# Changing a minibinder against a Halorussus TumE family protein

The target, a toxin-antitoxin system TumE family protein from Halorussus, possibly a single domain of it: MADEDTLVQYTDEHADGTIERVFIRHTDDEADYPSGWRYSLHYGTKEGETIVRYDNAHEATKGHERHAGEQVTTIDFPGMMELYDRFLTEIDRHRR

The starting binder, a 91-residue minibinder: SRKEAFRNLADFIEREIKRIYPFNTIDLNRLLAQIKIRAVEIGKKTEEDKEKLFSLLDELERLIKEKASDEEVYNNLMEILNRVREIAERQ

Predicted complex (target, then binder):
């Protein structure tokens, strides 16, 4: 309960107009979030199209998802810091 | 708790940055995110995690040196980082 507060929340625009939006909450809700985290890591166009997104909103039933365009895959959760680093690397690679 | 203490300190850091620089920057938001995530992950662990916490703080110092956009931001972030080190030493 006390650990369900939002830890990270920001939205920033890159120079090329793409949007980086990050939400991360640490939570004790083990039933809905066995990992202990609730997150949404989004990188997309200004018009709202997803280039890549990591999301575990329905972790208990769908696990940890990666969205790339129209593709959806389930990933093994590597830990919150490792996943965040992976997300940043993908953005930087895309923007080269 | 250690998690709550580090979360409160990270929120304080964010407020100080916004007071000095009313514009958000991606580099600063990413640095703050890294600080907060690492603190929570480390804070759940044992005495071994105390050593990892100091290693995290050393890494954050390197990130501050690489990513701070100007001297005032750098100095304020280093002051806050050193206060975090003092708190962590008392754990």
């Amino acid at each position: 309960m006390a650990d369900e507060d939002t830890l990270v929340q920001y939205t920033d625009e890159h120079a090329d107009g793409t949007i980086e939006r990050v939400f991360i909450r640490h939570t004790d809700d083990e039933a809905d979030y066995p990992s202990g985290w609730r997150y949404s890591l989004h990188y997309g166009t200004k018009e709202g199209e997803t280039i890549v997104r990591y999301d575990n909103a329905h972790e208990a039933t769908k696990g940890h998802e990666r969205h790339a365009g129209e593709q959806v895959t389930t990933i093994d959760f590597p830990g919150m810091m490792e996943l965040y680093d992976r997300f940043l690397t993908e953005i930087d690679r895309h923007r080269r | 708790s250690r998690k709550e203490a580090f979360r409160n300190l990270a929120d304080f850091i964010e407020r100080e940055i916004k007071r000095i620089y009313p514009f958000n920057t991606i580099d600063l938001n990413r640095l703050l995110a890294q600080i907060k995530i690492r603190a929570v992950e480390i804070g759940k662990k044992t005495e071994e995690d105390k050593e990892k916490l100091f290693s995290l703080l050393d890494e954050l110092e390197r990130l501050i040196k690489e990513k701070a956009s100007d001297e005032e931001v750098y100095n304020n972030l280093m002051e806050i980082l050193n206060r975090v080190r003092e708190i962590a030493e008392r754990q």

The target site combines strand residues, including Leu7, Val8, Tyr10, Asp12 and Glu20, with a helical surface bearing Met80, Met81, Tyr84 and Leu88. The binder meets it mainly through its second helix.

All structures and effects of sequence changes described here are computed, not measured. Each variant is compared with its parent, the best design up to that point.

## Variant 1: R38F

Problem: Arg38, on the binder's second helix, packs against target Met81. What does phenylalanine do here?

Solution: The change is predicted to be neutral, and the parent stays. Phe38 also rests on target Met81, so the ring apparently just replaces the nonpolar stem of arginine.

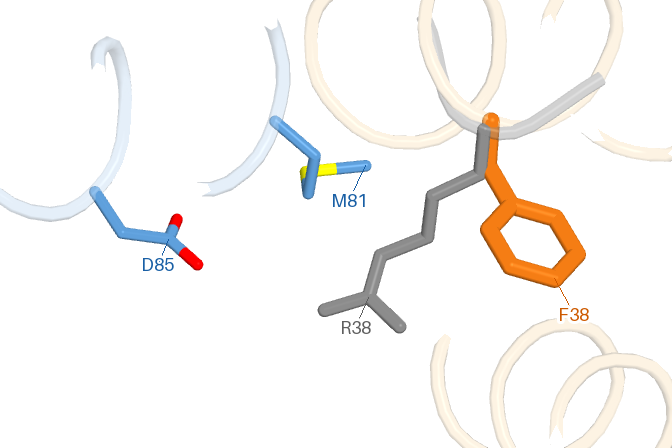
R38F beside target Met81 and Asp85, with the old side chain gray, the new one orange and target residues blue. Dashes in these pictures mark polar contacts in a single prediction; the text counts only contacts that most of the models share.

## Variant 2: N29W+Q34R+R38F

Problem: Binder Asn29 touches target Tyr10 and hydrogen-bonds to Asp12. Binder Gln34 lies against target Met81 and Tyr84, and binder Arg38 against target Met81. How does replacing all three fare?

Solution: Predicted affinity is much higher, and this variant becomes the parent. Trp29 packs against target Tyr10 and Asp12, Arg34 adds a salt bridge to target Asp85, and Phe38 stays on target Met81. Elsewhere, binder Thr25 and Phe54 reach target Asp12 and Leu7, respectively, while binder Lys3 leaves target His26. Since R38F alone is neutral, the broad indole or the new charge pair probably matters more, but neither is isolated.

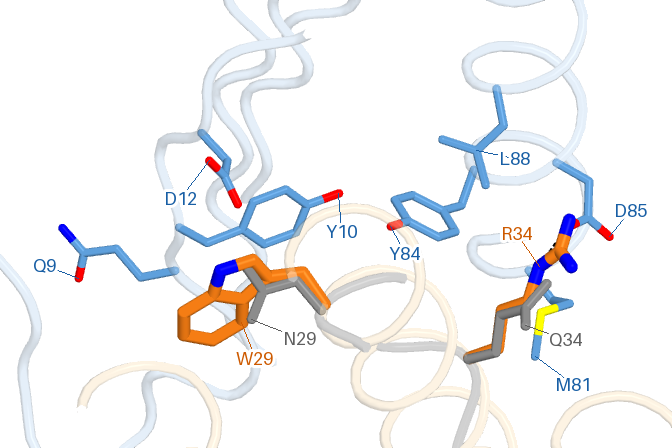
Q34R and N29W with target residues including Tyr10, Asp12, Tyr84 and Asp85.

## Variant 3: W29G+R34Q+F38Q

Problem: Binder Trp29 covers target Tyr10 and Asp12, while binder Arg34 pairs with target Asp85 and, like binder Phe38, touches target Met81. What follows from glycine and two glutamines?

Solution: The variant ranks far worse and is dropped. Gly29 has no stable contact, Gln34 hydrogen-bonds to target Asp85, and Gln38 only grazes target Met81. Binder Lys36 also loses its bond to the target backbone. Removing the ring is a plausible cause, and glycine tends to destabilize helices, though the changes cannot be separated.

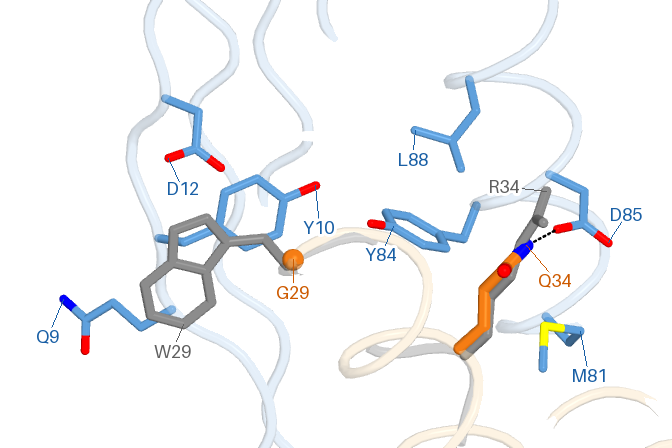
R34Q and W29G with target residues including Tyr10, Asp12, Met81 and Asp85.

## Variant 4: E61D

Problem: Glu61, on the binder's third helix, just brushes target Gln9. Does shortening it matter?

Solution: Predicted affinity is about the same, so the parent is kept. Asp61 makes no lasting contact, suggesting that the original one contributes little.

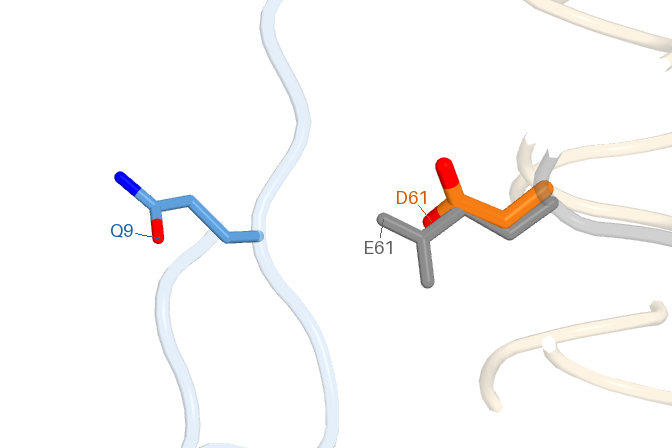
E61D near target Gln9.

## Variant 5: N8D

Problem: Asn8, on the binder's first helix, has no stable target contact. What is the effect of a negative charge here?

Solution: The predicted effect is neutral, and the change is not kept. Asp8 is also out of contact, probably too distant for its charge to count.

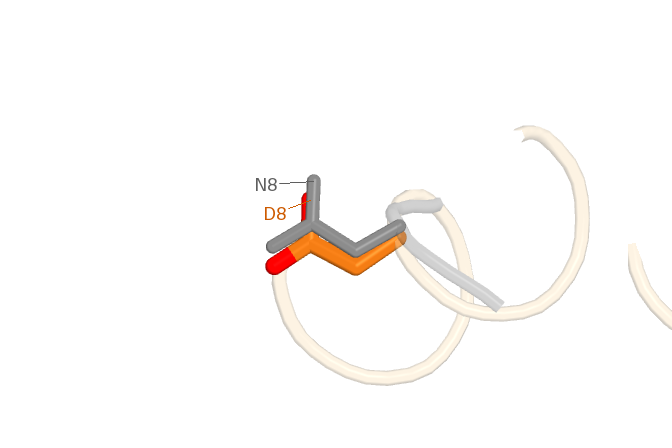
N8D, with no target residue close enough to be drawn.

## Variant 6: K45L

Problem: Lys45 sits in a binder loop and has no regular contact with the target. How does leucine compare?

Solution: The change is expected to enhance affinity, and the variant becomes the parent. Leu45 has no regular contact either. Binder Ile26 now touches target Glu13 and binder Glu41 touches target Trp37, while binder Phe38 leaves target Met81. The loop may alter how the helix sits, but no direct contact explains the gain.

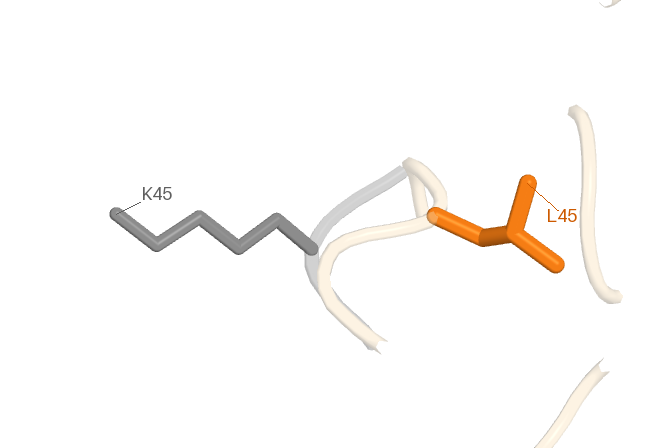
K45L, with the old binder laid onto the new pose and no target residue close enough to be drawn.

## Variant 7: W29F

Problem: In this parent, binder Trp29 packs against target Tyr10 and Asp12 and hydrogen-bonds to the latter. What happens with a smaller ring?

Solution: The variant ranks about level, and Trp29 stays. Phe29 keeps the packing without the hydrogen bond, and the backbone of binder Ile26 now bonds to target Asp12. Aromatic coverage seems more important than the indole's donor group.

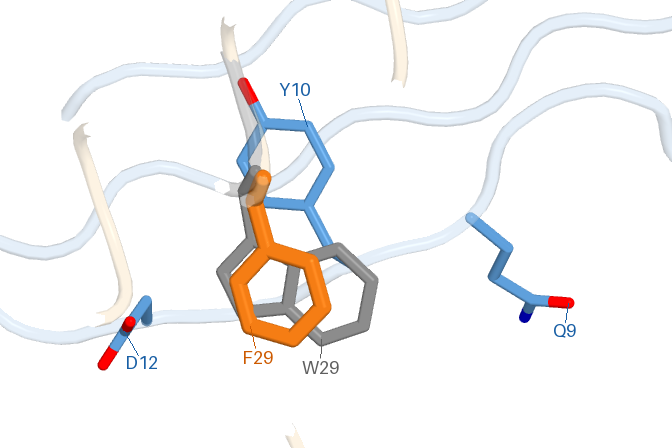
W29F beside target Gln9, Tyr10 and Asp12.

## Variant 8: R30N

Problem: Binder Arg30 forms salt bridges with target Glu20 and Asp92 and leans on Leu88. How does a short, uncharged amide fare?

Solution: Predicted affinity changes little, and the parent stands. Asn30 still touches target Leu88 and hydrogen-bonds to target Tyr10, Glu20 and Tyr84. These bonds plausibly compensate for the lost salt bridges.

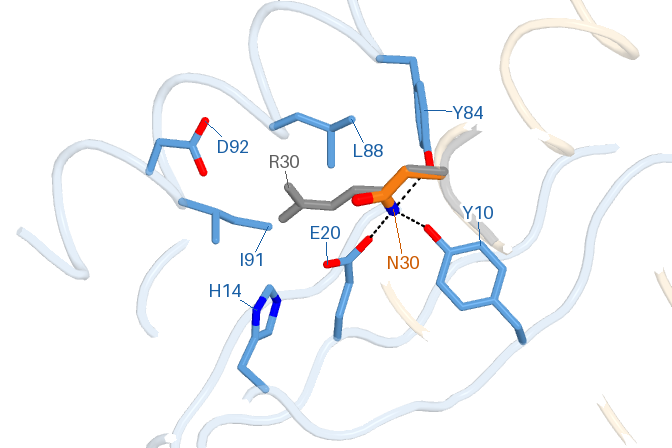
R30N among target residues including Tyr10, Glu20, Tyr84, Leu88 and Asp92.

## Variant 9: T25S

Problem: Binder Thr25 hydrogen-bonds to target Asp12. What does removing its methyl group do?

Solution: This is predicted to be neutral and is not carried forward. Ser25 makes the same bond, so the methyl appears dispensable.

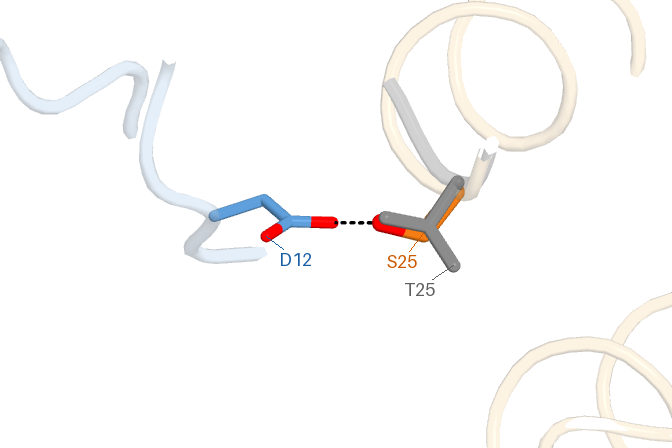
T25S beside target Asp12.

## Variant 10: R30L+V40T+D58M

Problem: Binder Arg30 pairs with target Glu20 and Asp92. Binder Val40 packs against target Leu7, His26 and Trp37, while binder Asp58 has no stable contact. What do these changes do together?

Solution: The predicted effect is strongly negative, so the parent remains. Leu30 keeps only target Leu88, Thr40 retains valine's neighbors, and Met58 stays out of contact. Binder Thr25 and Ile26 both lose target Asp12. Leucine cannot hydrogen-bond to the nearby acids, and threonine brings a hydroxyl into a largely nonpolar patch. Either could be costly, but neither is tested alone.

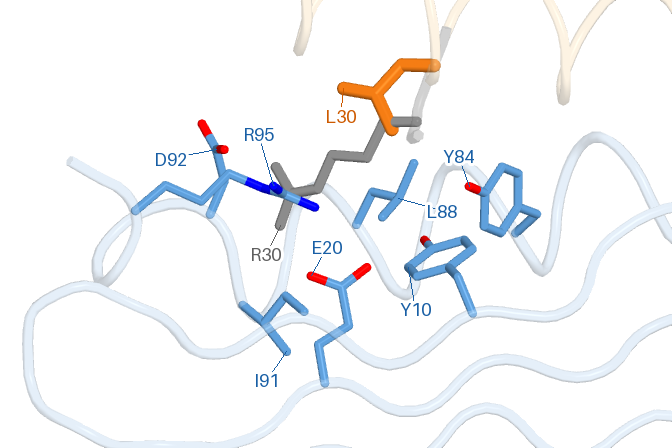
R30L among target residues including Glu20, Tyr84, Leu88 and Asp92.

## Variant 11: T25H+I26Y+W29K

Problem: Binder Thr25 bonds to target Asp12, binder Ile26 packs along target Asp12, Glu13, His14 and Glu20, and binder Trp29 covers target Tyr10 and Asp12. How does remodeling this end of the helix turn out?

Solution: The combination is expected to reduce affinity and is set aside. His25 hardly reaches target Asp12, and Tyr26 packs only against target His14 while bonding to Glu20. Lys29 touches target Tyr10 and forms a salt bridge with Asp12. The new polar contacts apparently fail to repay the lost fit, though no single change can be blamed.

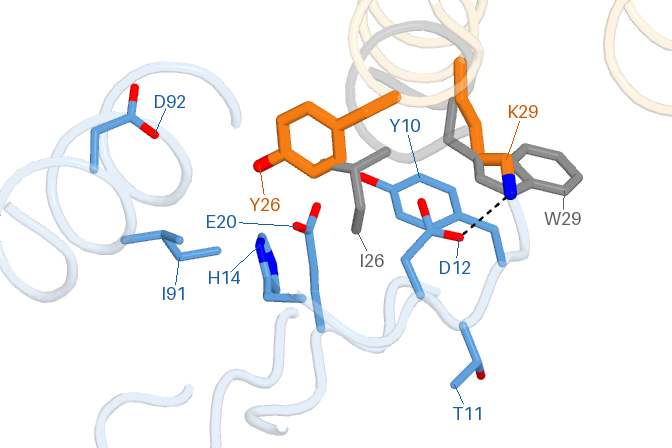
I26Y and W29K with target residues including Tyr10, Asp12, His14 and Glu20.

## Variant 12: R34Q

Problem: Binder Arg34 packs against target Met81 and Tyr84 and forms a salt bridge with Asp85. What does returning to glutamine do?

Solution: The ranking is essentially unchanged, and Arg34 is retained. Gln34 keeps the packing without the salt bridge, which therefore seems dispensable. This points toward N29W as the main contributor in variant 2, although the parent here differs.

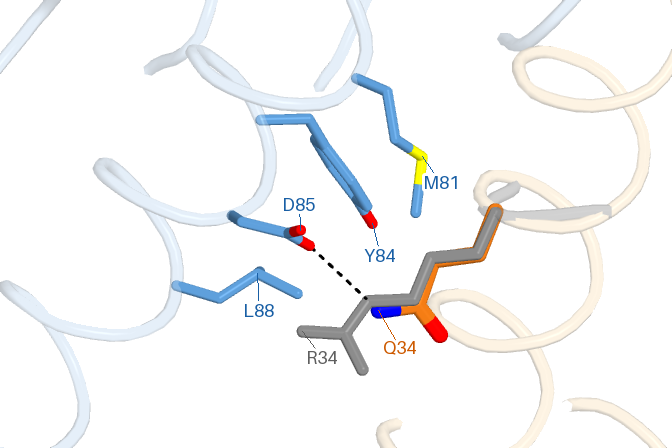
R34Q beside target Met81, Tyr84, Asp85 and Leu88.

## Variant 13: W29S+R30Q+R34Q

Problem: Binder Trp29 lies on target Tyr10 and Asp12, binder Arg30 pairs with target Glu20 and Asp92, and binder Arg34 with target Asp85. How do uncharged polar replacements compare?

Solution: Predicted affinity is much lower, and the variant is discarded. Ser29 touches target Tyr10 and bonds to Asp12, Gln30 bonds to target Glu20, and Gln34 keeps its packing. All the salt bridges from these positions disappear. R34Q and an amide at position 30 are each tolerated alone, so the missing ring is the leading suspect, though the losses may compound.

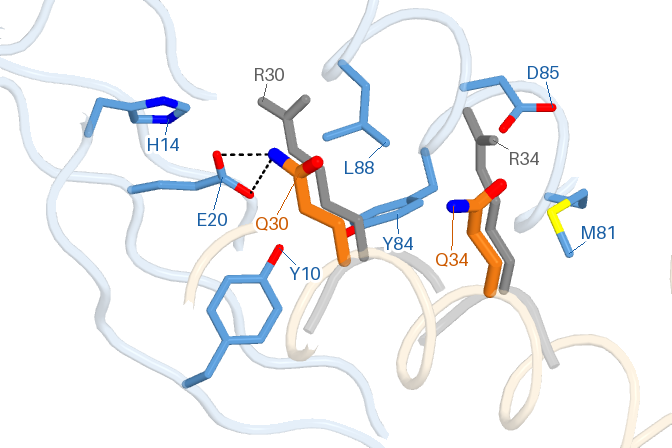
R30Q and R34Q with target residues including Glu20, Met81, Tyr84 and Asp85.

## Variant 14: K36I

Problem: Binder Lys36 packs against target Leu7 and Val8 and hydrogen-bonds to the backbone of Leu7. What does isoleucine do in its place?

Solution: The change is predicted to be strongly deleterious and is not kept. The model finds no reliable placement for the binder, so new contacts cannot be assigned. Isoleucine's side chain cannot donate a hydrogen bond, and its branched shape may fit poorly against the target strand.

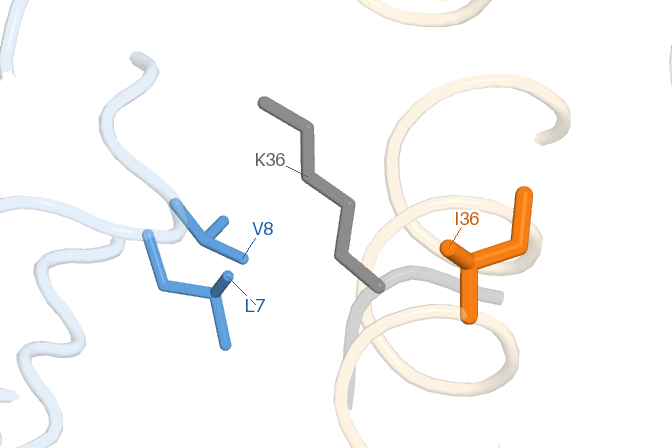
K36I near target Leu7 and Val8, with the variant laid onto the parent's pose.

## Variant 15: W29Y+R30H+R34Q

Problem: Binder Trp29 covers target Tyr10 and Asp12, and binder Arg30 and Arg34 pair with target Glu20, Asp92 and Asp85. What is the result of tyrosine, histidine and glutamine?

Solution: The variant ranks about the same as the parent, which stays. Tyr29 preserves the packing, His30 bonds to target Glu20 and touches Leu88, and Gln34 bonds to target Asp85. The salt bridges vanish as in variant 13, so the contrast supports a role for the ring at position 29, although position 30 also differs.

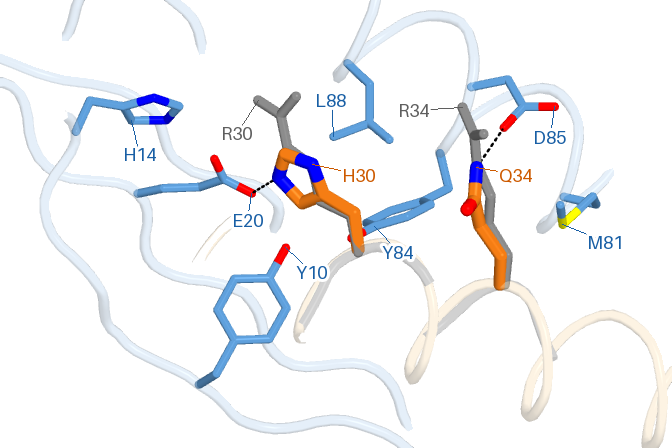
R30H and R34Q with target residues including Glu20, Tyr84, Asp85 and Leu88.

## Variant 16: E41L

Problem: Binder Glu41 touches target Trp37 and Met81 and hydrogen-bonds to the backbone of Met80 and Met81. How does a nonpolar side chain fare?

Solution: No clear effect on affinity is predicted, and Glu41 remains. Leu41 touches only target Trp37, while binder Phe38 regains target Met81. Nonpolar packing may offset the lost backbone bonds.

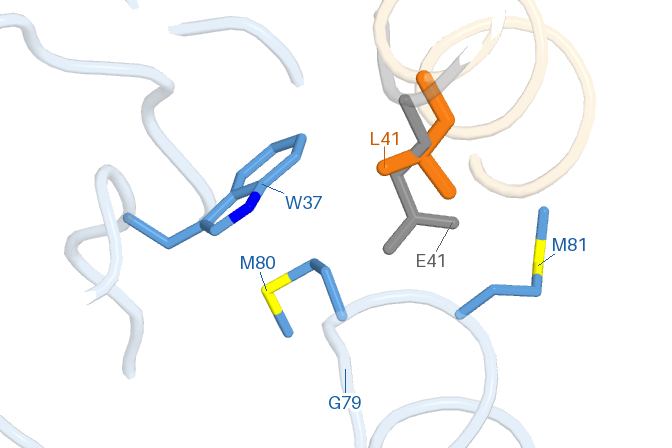
E41L beside target Trp37, Gly79, Met80 and Met81.

## Variant 17: F54A

Problem: Phe54, on the binder's third helix, packs against target Met1 and Leu7. What does trimming it to alanine do?

Solution: The predicted effect is neutral, and the parent is kept. Ala54 loses both contacts, suggesting that this packing is peripheral.

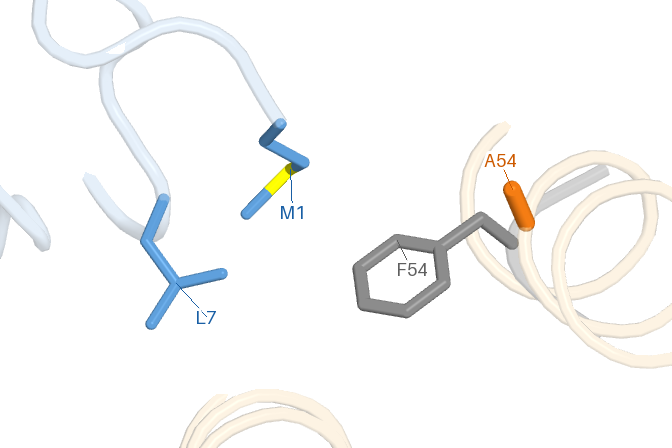
F54A near target Met1 and Leu7.

## The final design

The best design is variant 6, which carries N29W+Q34R+R38F+K45L. It ranks far better than the start, and its interface is modeled with confidence.

Its sequence: SRKEAFRNLADFIEREIKRIYPFNTIDLWRLLARIKIFAVEIGKLTEEDKEKLFSLLDELERLIKEKASDEEVYNNLMEILNRVREIAERQ

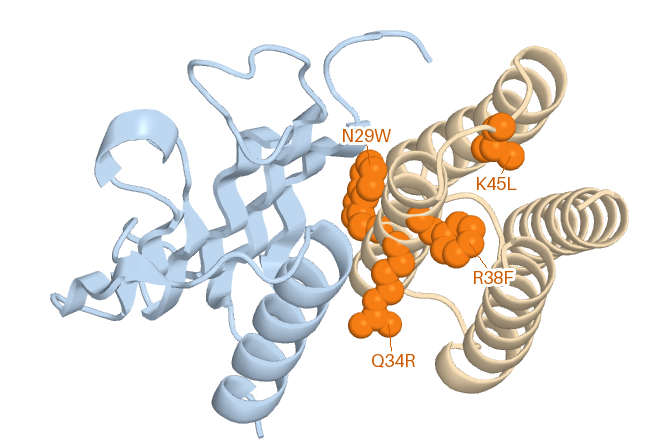
The final complex, with the target pale blue, the binder pale orange and side chains that differ from the start as orange spheres.

## What this target wants from a binder

The predictions favor a helix spanning the target's strands and helical surface, with an aromatic residue at binder position 29 over target Tyr10 and Asp12. Tryptophan, phenylalanine and tyrosine all serve, whereas combinations containing glycine, serine or lysine rank worse. Lysine is favored at binder position 36, where it reaches the backbone of target Leu7; isoleucine there is the most clearly unfavorable single change.

Binder position 30 appears to need a hydrogen-bonding partner for target Glu20, but not necessarily a charge. Threonine or serine suits position 25, and arginine or glutamine suits position 34. Leucine is favored over lysine at loop position 45, for unclear reasons, while positions 38, 41 and 54 tolerate the changes tried.

Binder Ile26, Ala33, Ile37 and Val40 supply nonpolar packing in the model, though none is changed alone. The predictions favor keeping that surface and avoiding the combinations that put leucine at 30 with threonine at 40, or bulkier residues at 25 and 26 with lysine at 29.